# Fitting a minibinder to an Arm DNA-binding domain

Let's begin with a phenylalanine near the end of the target chain, where side chains from all three helices of our binder converge. The target is an Arm DNA-binding domain-containing protein from Tannerella forsythia, and the binder is a 76-residue miniprotein. Every structure and binding effect here is computed rather than measured.

Here is the target: MKSTFRILFYVKRDKQRADGTAPIMCRITVDGQASRFNTKMNINPVYWDAKAAAATGRTKEAMEINSFLNEIKTSIYKFITIC

And here is our starting design: DEEEDDRAFRAVLERARARFRAEGSTRRAAIRFTRRVLRFFRRADERGVSARQELRFLREFLRVLPSLAEEVAREQ

Computed backbone of the complex, before any changes:
């Protein structure tokens, strides 16, 4: 059976902390079934672009977040597509 | 503590790798492998495992993926 496969990053605003940051979650959907995990990255939602699923700006912090999210996405996607 | 949680993660990872191979190293098996490891992450979070240790588990998971993909490609 051919599976549909999607990876999406989003910010869980209902878990915003006192310092204004909220956790970045990863949702993996296969054939309509979602699995989620916490990337352990946190960001102030003001600096999150939901359409791009990425941190905005050129700060060291934003670049480090986007680099790690891309590592997650490419690693999992490559593994699934090679098999 | 941390040593016990590390051992538990390594055991889960080794079992998941063995299952992946036993299931034929297919795309479907790869999806199951991924979900098995993600379930461990969710349970670790629920048990209150430290964020530092959970990040280490996540990084180890990401490190294993290219290794498994290379193994499959080499056997093709």
């Amino acid at each position: 059976m051919k599976s549909t496969f999607r990876i999406l990053f989003y910010v869980k605003r209902d878990k915003q902390r006192a310092d204004g940051t909220a956790p970045i979650m990863c949702r993996i959907t296969v054939d309509g079934q979602a699995s989620r995990f916490n990337t352990k990255m946190n960001i102030n939602p003001v600096y999150w672009d939901a359409k791009a699923a990425a941190a905005t700006g050129r700060t060291k912090e934003a670049m480090e977040i986007n680099s790690f999210l891309n590592e997650i996405k490419t690693s999992i996607y490559k593994f699934i597509t090679i098999c | 503590d941390e040593e016990e949680d590390d051992r538990a993660f390594r055991a889960v990872l080794e079992r998941a790798r063995a299952r992946f191979r036993a299931e034929g190293s297919t795309r479907r098996a790869a999806i199951r492998f991924t979900r098995r490891v993600l379930r461990f992450f969710r349970r670790a979070d629920e048990r209150g495992v430290s964020a530092r240790q959970e990040l280490r588990f996540l990084r180890e998971f990401l490190r294993v993926l290219p290794s498994l993909a290379e193994e499959v490609a080499r056997e093709q």

That phenylalanine is the target's Phe79, on a hydrophobic helical face with Phe68, Ile72, Ile76 and Ile80. Alongside, target strands present Ile28, Val30 and Phe37, and a loop offers Lys40. We mutate only the binder, comparing each mutant with the parent, the best design so far.

## R27K and E54H

In the binder's second helix, Arg27 rests against target Ile80 and Cys83. In the third, Glu54 forms a salt bridge with target Lys40. Judged against the parent, R27K with E54H confers diminished predicted binding.

Lys27 keeps Ile80 but loses Cys83, and His54 touches Lys40 without pairing charges. Either loss could contribute.

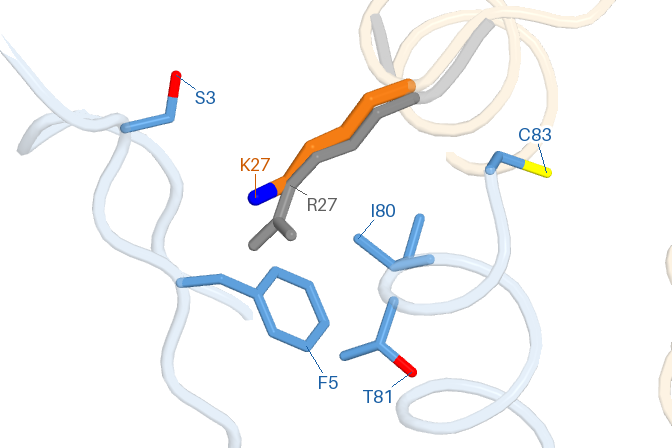
R27K near target Ile80 and Cys83, with the old side chain gray, the new one orange and target residues blue. In every panel, a dashed line is a polar contact in that particular model; the text counts only contacts that most of the models share.

## A51Y, F61M and L65N

Along the third helix, Ala51 grazes target Lys40, Phe61 meets Ile76, and Leu65 lies across Ser75, Ile76 and Phe79. Put simply, these mutations are predicted to make the binder stick far less tightly.

No reliable pose emerges. I suspect polar asparagine suits this greasy surface poorly, though the other mutations may share the blame.

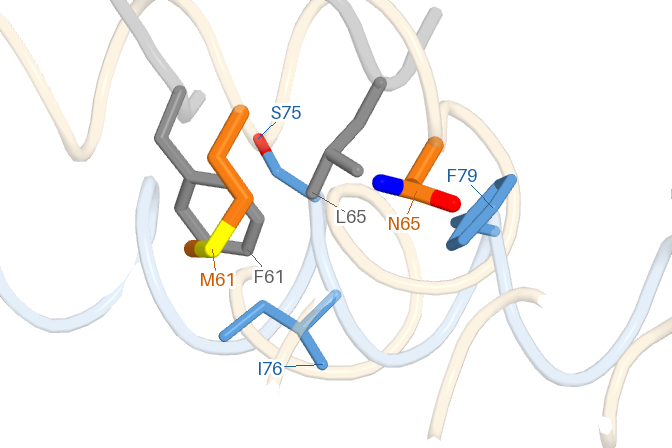
L65N and F61M, overlaid on the parent's pose, near target Ser75, Ile76 and Phe79.

## R7L, S25G, T26D and L38F

Binder Arg7 has no steady partner, loop residues Ser25 and Thr26 skim target Cys83, and Leu38 contacts target Phe37. In silico, this mutant's affinity declines relative to the parent.

Phe38 additionally reaches target Ile28 and Ile76, but binder Arg35, Leu58 and Leu62 all lose contacts. Perhaps the ring wedges the surfaces apart.

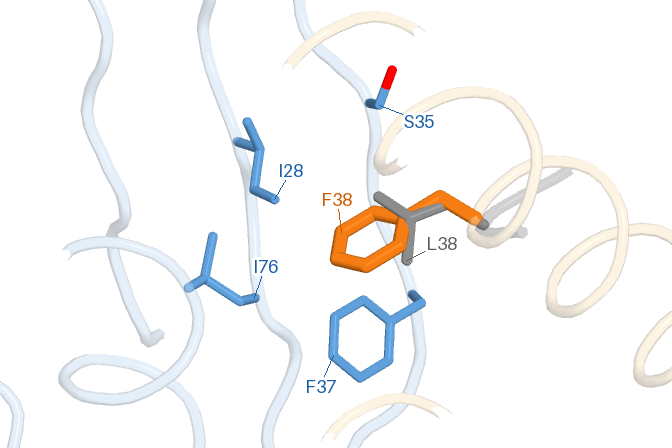
L38F among target Ile28, Phe37 and Ile76.

## I31N, F33L and L62E

Binder Ile31 touches target Val30 and Ile80, Phe33 meets Phe79, and Leu62 spans Phe68, Glu71 and Ile72. These mutations, placed in the parent, shift predicted binding very unfavorably.

The complex cannot be modelled confidently. Burying polar groups is a likely cost, especially a glutamate beside the target's negative Glu71.

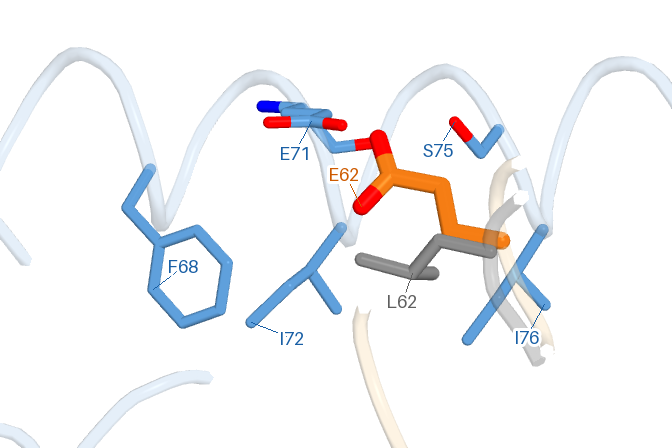
L62E, overlaid on the parent's pose, near target Phe68, Glu71 and Ile72.

## A30L and R59I

Binder Ala30 nestles against target Phe79 and Cys83, while Arg59 leans on target Phe68. Against the parent, this pair confers greatly diminished predicted binding.

We get no dependable structure. Leucine may overfill the space alanine occupies, although that mutation is not isolated.

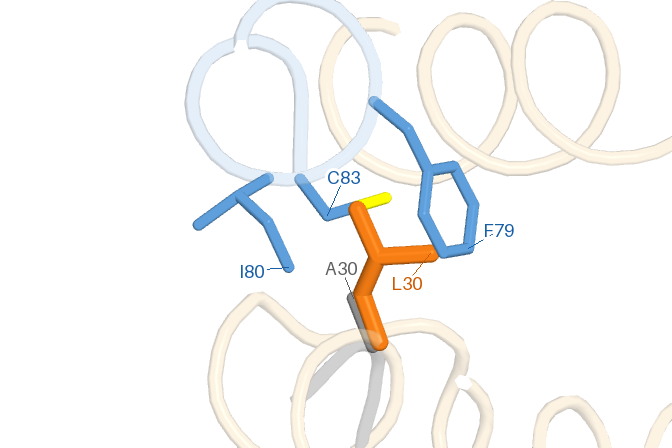
A30L, overlaid on the parent's pose, near target Phe79, Ile80 and Cys83.

## F20Y, F33L, A51P and R59K

Binder Phe20 and Phe33 both meet target Phe79, Ala51 brushes Lys40, and Arg59 touches Phe68. Put simply, we expect this mutant to hold on much less tightly.

Its placement is uncertain. Altering the aromatic cluster could hurt, as could proline, which lacks the backbone hydrogen that helices use for bonding.

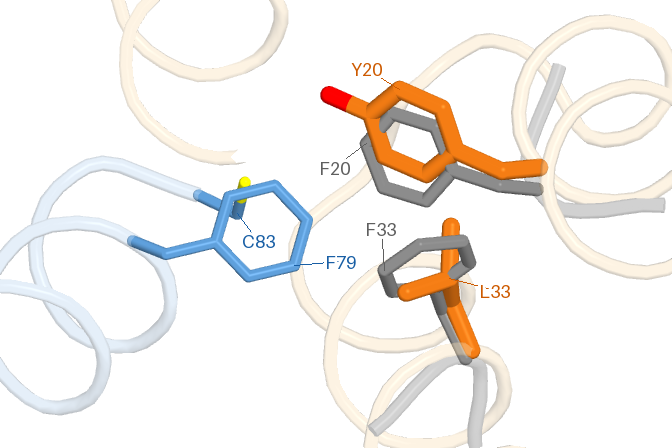
F20Y and F33L beside target Phe79 and Cys83.

## L38F and L55R

Binder Leu38 sits on target Phe37, and Leu55 on target Lys40, Met41 and Phe68. In silico, affinity falls below the parent's.

Arg55 trades that packing for a hydrogen bond to the Lys40 backbone. Phe38 again reaches Ile28 and Ile76, and the same contacts vanish at binder Arg35, Leu58 and Leu62, which suggests crowding. The starting design is still our parent.

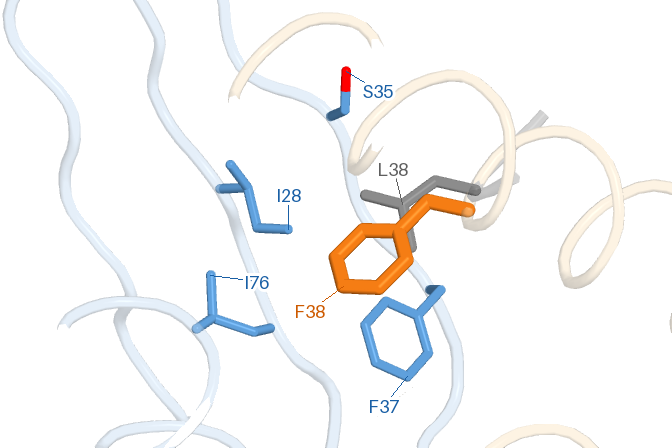
L38F with target Ile28, Ser35, Phe37 and Ile76.

## D6E, R35M and A69T

Binder Asp6 makes no steady contact, Arg35 hydrogen-bonds to the backbone of target Gln33, and Ala69 touches target Ile82. Placed in the parent, these mutations shift predicted binding favorably.

Met35 now lies on target Ile28 and Val30, while Thr69 adds Lys78 and Phe79. Glu6 remains unengaged. Covering hydrophobic strand residues with flexible methionine plausibly outweighs the lost hydrogen bond. All three mutations carry forward.

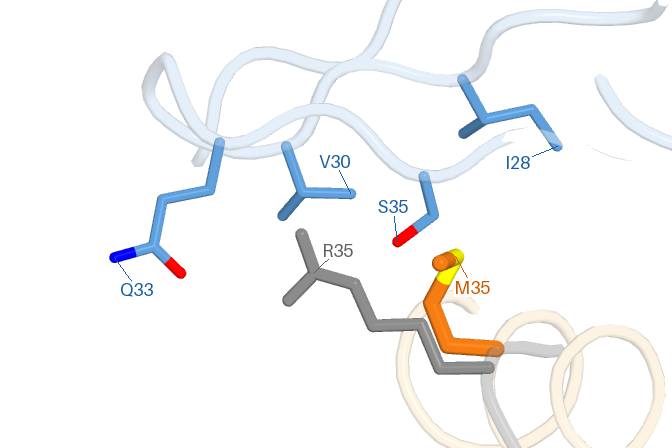
R35M beside target Ile28, Val30 and Gln33.

## I31V, R42Y, L55F and F61M

In this parent, Ile31 contacts target Phe5, Val30 and Ile80, and Arg42 grazes Arg36. Binder Leu55 spans Lys40, Met41 and Phe68, and Phe61 meets Ile76. Judged against the parent, the set confers sharply diminished computed binding.

Val31 and Tyr42 keep the same partners, but Phe55 retains only Phe68, and Met61 scarcely reaches Ile76. Looser packing along the third helix is a likely cause.

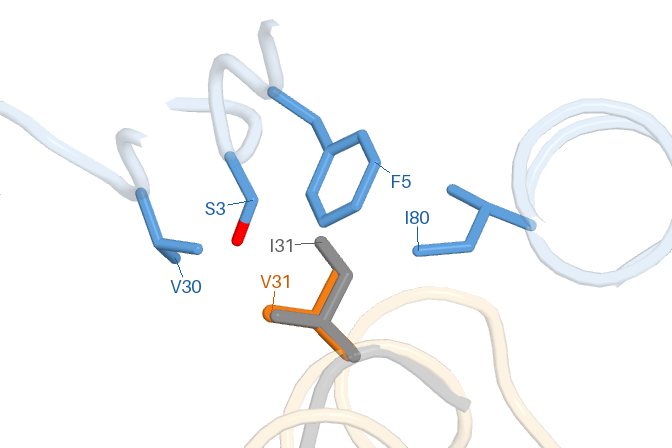
I31V among target Phe5, Val30 and Ile80.

## R59Y and T69W

Binder Arg59 now only skims target Phe68, while Thr69 fits against Lys78, Phe79 and Ile82. Put simply, the pair makes the modelled binder stick far less tightly.

No trustworthy pose results. Tryptophan may be too large for a spot that accepts alanine and threonine.

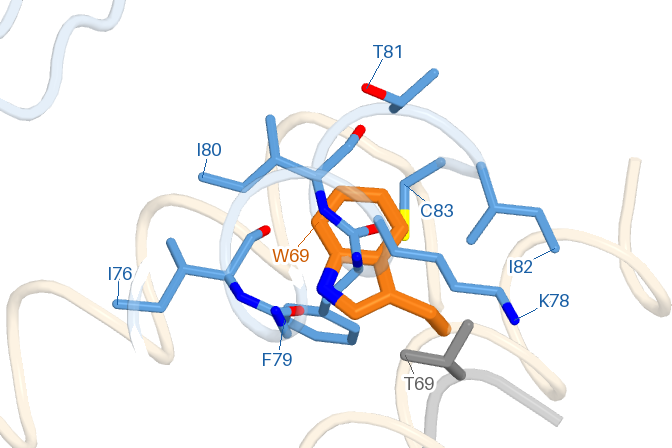
T69W, overlaid on the parent's pose, near target Lys78, Phe79 and Ile82.

## L38I, D45R and T69A

Binder Leu38 touches target Ile28 and Phe37, Asp45 pairs with Lys40, and Thr69 meets Lys78, Phe79 and Ile82. In silico, this mutant's affinity is about on par with the parent's.

Ile38 keeps its partners, Arg45 loses the salt bridge, and Ala69 releases Lys78. Those contacts may be dispensable, or offset by renewed packing from binder Phe41 and Arg59. We keep the parent.

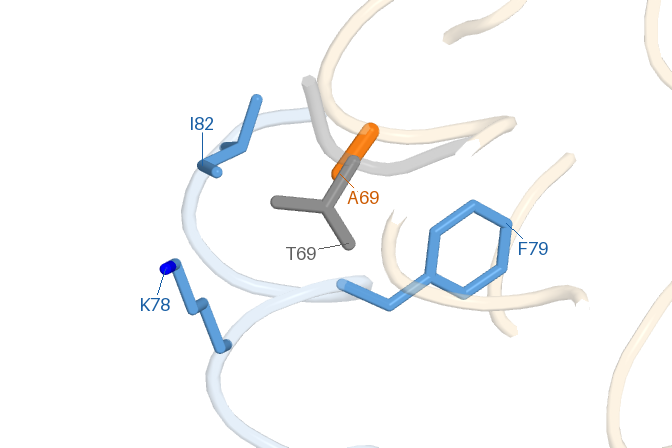
T69A beside target Lys78, Phe79 and Ile82.

## L65V and A73F

Binder Leu65 covers target Ser75, Ile76 and Phe79, and Ala73 touches target Ile82. Introduced into the parent, the pair shifts predicted binding unfavorably.

Val65 no longer reaches Ile76, and Phe73 finds no new partner. Valine is shorter than leucine and less comfortable in a helix, so being hydrophobic may not suffice here.

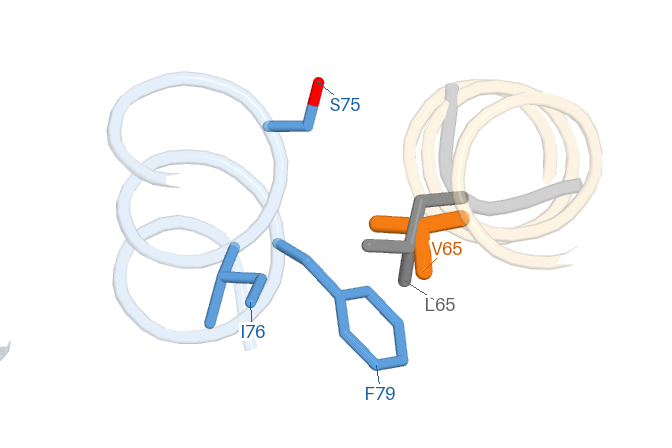
L65V against target Ser75, Ile76 and Phe79.

## R27V, M35Y, L62E and L65H

Binder Arg27 links both ends of the target chain, hydrogen-bonding to Ser3 and Cys83. Met35 covers target Ile28 and Val30, while Leu62 and Leu65 line the target helix. Compared with the parent, these mutations confer much weaker predicted binding.

Without a credible pose we can only infer why, but replacing both leucines with polar residues probably strips away central packing.

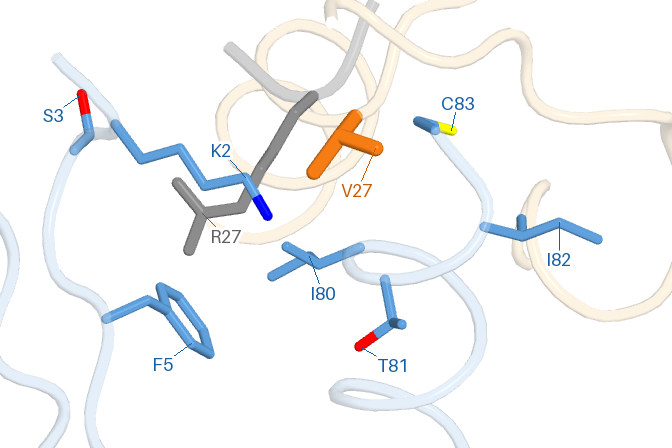
R27V, overlaid on the parent's pose, near target Lys2, Ser3, Ile80 and Cys83.

## F41L and E54Q

Binder Phe41 has no steady contact in this parent, and Glu54 pairs with target Lys40. Put simply, F41L with E54Q is predicted to make the binder stick more tightly.

Gln54 still lies against Lys40, with a hydrogen bond replacing the salt bridge, and Leu41 has no steady partner. The contacts don't readily explain the gain, though a neutral amide may be cheaper to shield from water. This mutant becomes the parent.

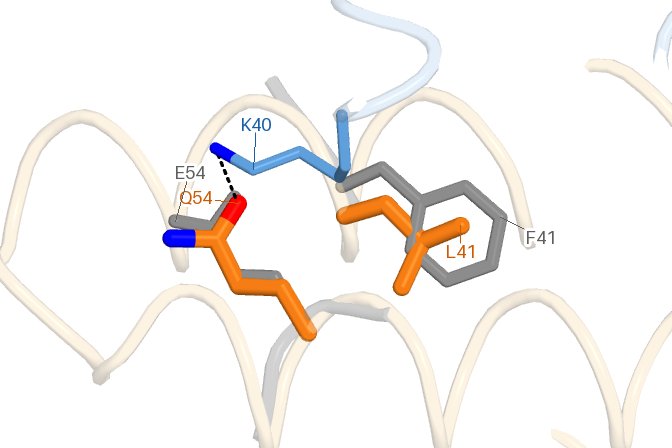
E54Q and F41L, shown with target Lys40.

## I31L and A73R

Binder Ile31 sits among target Phe5, Val30 and Ile80, and Ala73 against target Ile82. In silico, affinity declines relative to the parent.

Both new side chains keep those partners. Elsewhere, binder Met35 loses target Ile28 and Thr69 loses Phe79, while binder Leu38 and Leu58 gain packing. The exchange offers no clear cause.

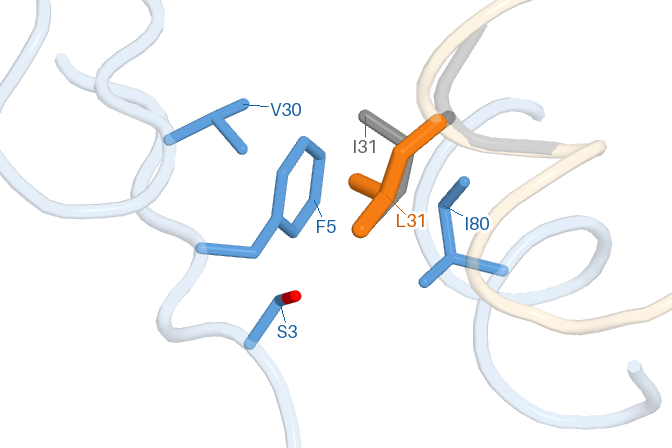
I31L among target Phe5, Val30 and Ile80.

## I31L, L38A, R42D and P66R

Binder Ile31 again starts against target Phe5, Val30 and Ile80. Leu38 touches target Phe37, Arg42 brushes Ser35 and Arg36, and Pro66 has no steady partner. Placed in the parent, these mutations shift computed binding favorably.

Leu31 and Ala38 preserve their contacts. Asp42 settles against target Arg36, and Arg66 forms a salt bridge with target Glu71. Better charge matching could help, as could removing a proline from a helix. We can't divide the credit, and all four carry forward.

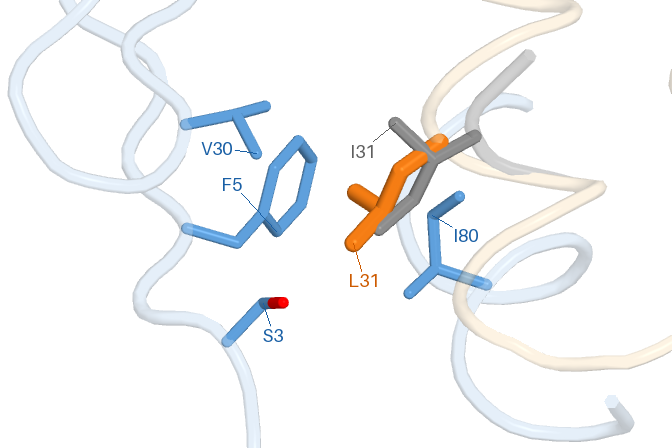
I31L with target Ser3, Phe5, Val30 and Ile80.

## R28Y, L31A, L62N and L68A

Binder Arg28 skims target Ser3, and Leu31 touches Phe5, Val30 and Ile80. Binder Leu62 spans Phe68, Glu71 and Ile72, and Leu68 meets Phe79. Judged against the parent, the set confers diminished predicted binding.

Ala31 retains only Val30, and Asn62 only Ile72. Ala68 still touches Phe79, and Tyr28 merely grazes target Asp31. Reduced hydrophobic coverage is the likely cost.

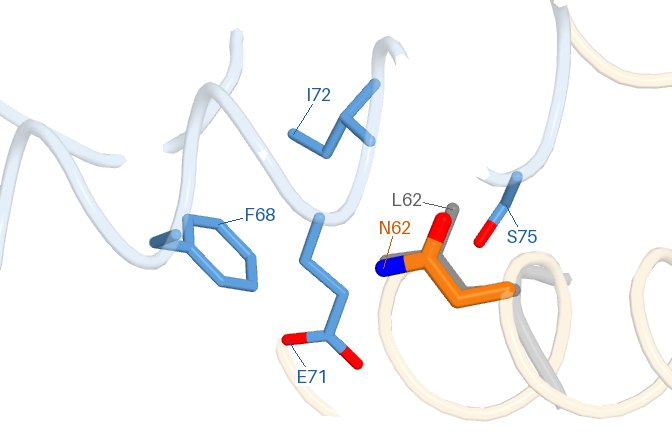
L62N beside target Phe68, Glu71 and Ile72.

## D42R, R59E and L65K

Binder Asp42 contacts target Arg36, Arg59 brushes Phe68 and Glu71, and Leu65 covers Ser75, Ile76 and Phe79. Put simply, this mutant is expected to stick far less tightly.

Arg42 hardly touches the target, and Glu59 has no steady contact. Lys65 keeps only Phe79, bonding to its backbone. The whole binder shifts, and its Phe20 leaves target Phe79 and Cys83, perhaps because the lysine's charge resists burial.

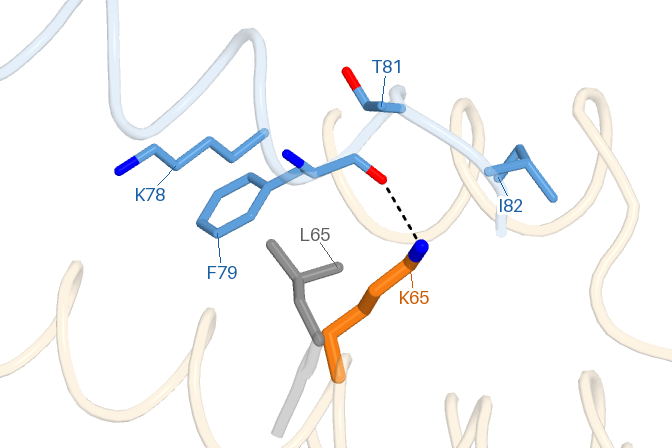
L65K near target Lys78, Phe79 and Ile82, with the parent overlaid on the mutant's pose.

## L31I, A38L and Q54E

These mutations restore starting residues. Binder Leu31 touches target Phe5, Val30 and Ile80, Ala38 meets Phe37, and Gln54 hydrogen-bonds to Lys40. In silico, affinity drops relative to the parent.

Ile31 keeps its partners, Leu38 adds target Ile28, and Glu54 regains its salt bridge. Yet binder Leu41, Asp42 and Asp45 lose contacts with target Phe37, Arg36 and Asn38, respectively. A larger residue at binder position 38 may hold this stretch off the strand.

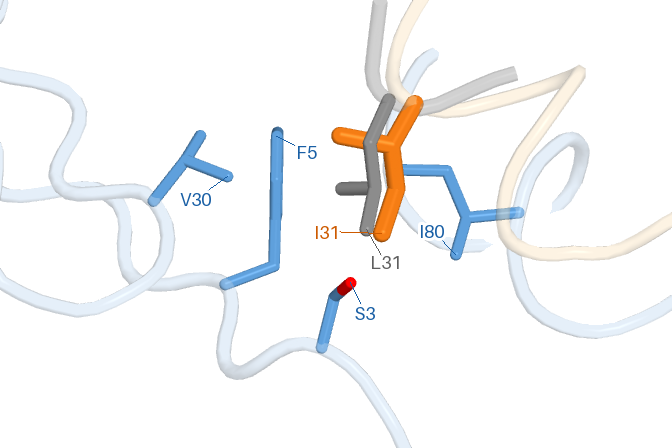
L31I among target Phe5, Val30 and Ile80.

## What this target asks of a binder

Our best design carries D6E, I31L, R35M, L38A, F41L, R42D, E54Q, P66R and A69T. It is predicted to bind far better than the start, with a confidently modelled interface.

Here is its sequence: DEEEDERAFRAVLERARARFRAEGSTRRAALRFTMRVARFLDRADERGVSARQQLRFLREFLRVLRSLTEEVAREQ

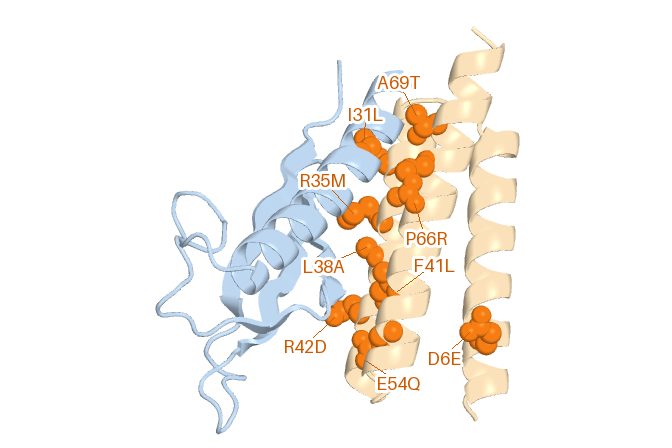
The final complex, with the target pale blue, the binder pale orange and side chains that differ from the start as orange spheres.

Because the mutations come in groups, lessons about single positions are inferences. Above all, the predictions favor hydrophobic cover for the target helix. Binder Phe20, Phe33, Leu68 and the small Ala30 and Thr69 surround target Phe79, while binder Leu55, Leu58, Leu62 and Leu65 form a stripe running from target Phe68 to Phe79.

Over the target's strands, they favor an aliphatic residue at binder position 31, methionine at 35 and a small residue at 38. Polar groups suit the rim, where binder Arg27 meets the backbone of target Ser3, Asp42 meets Arg36, Asp45 and Gln54 meet Lys40, and Arg66 meets Glu71.

The predictions disfavor mutants with polar or charged residues at binder positions 62 and 65, a shortened side chain at 65, or bulk at 30, 38 and 69. And a new contact or salt bridge need not improve predicted binding, so always check what its neighbors give up.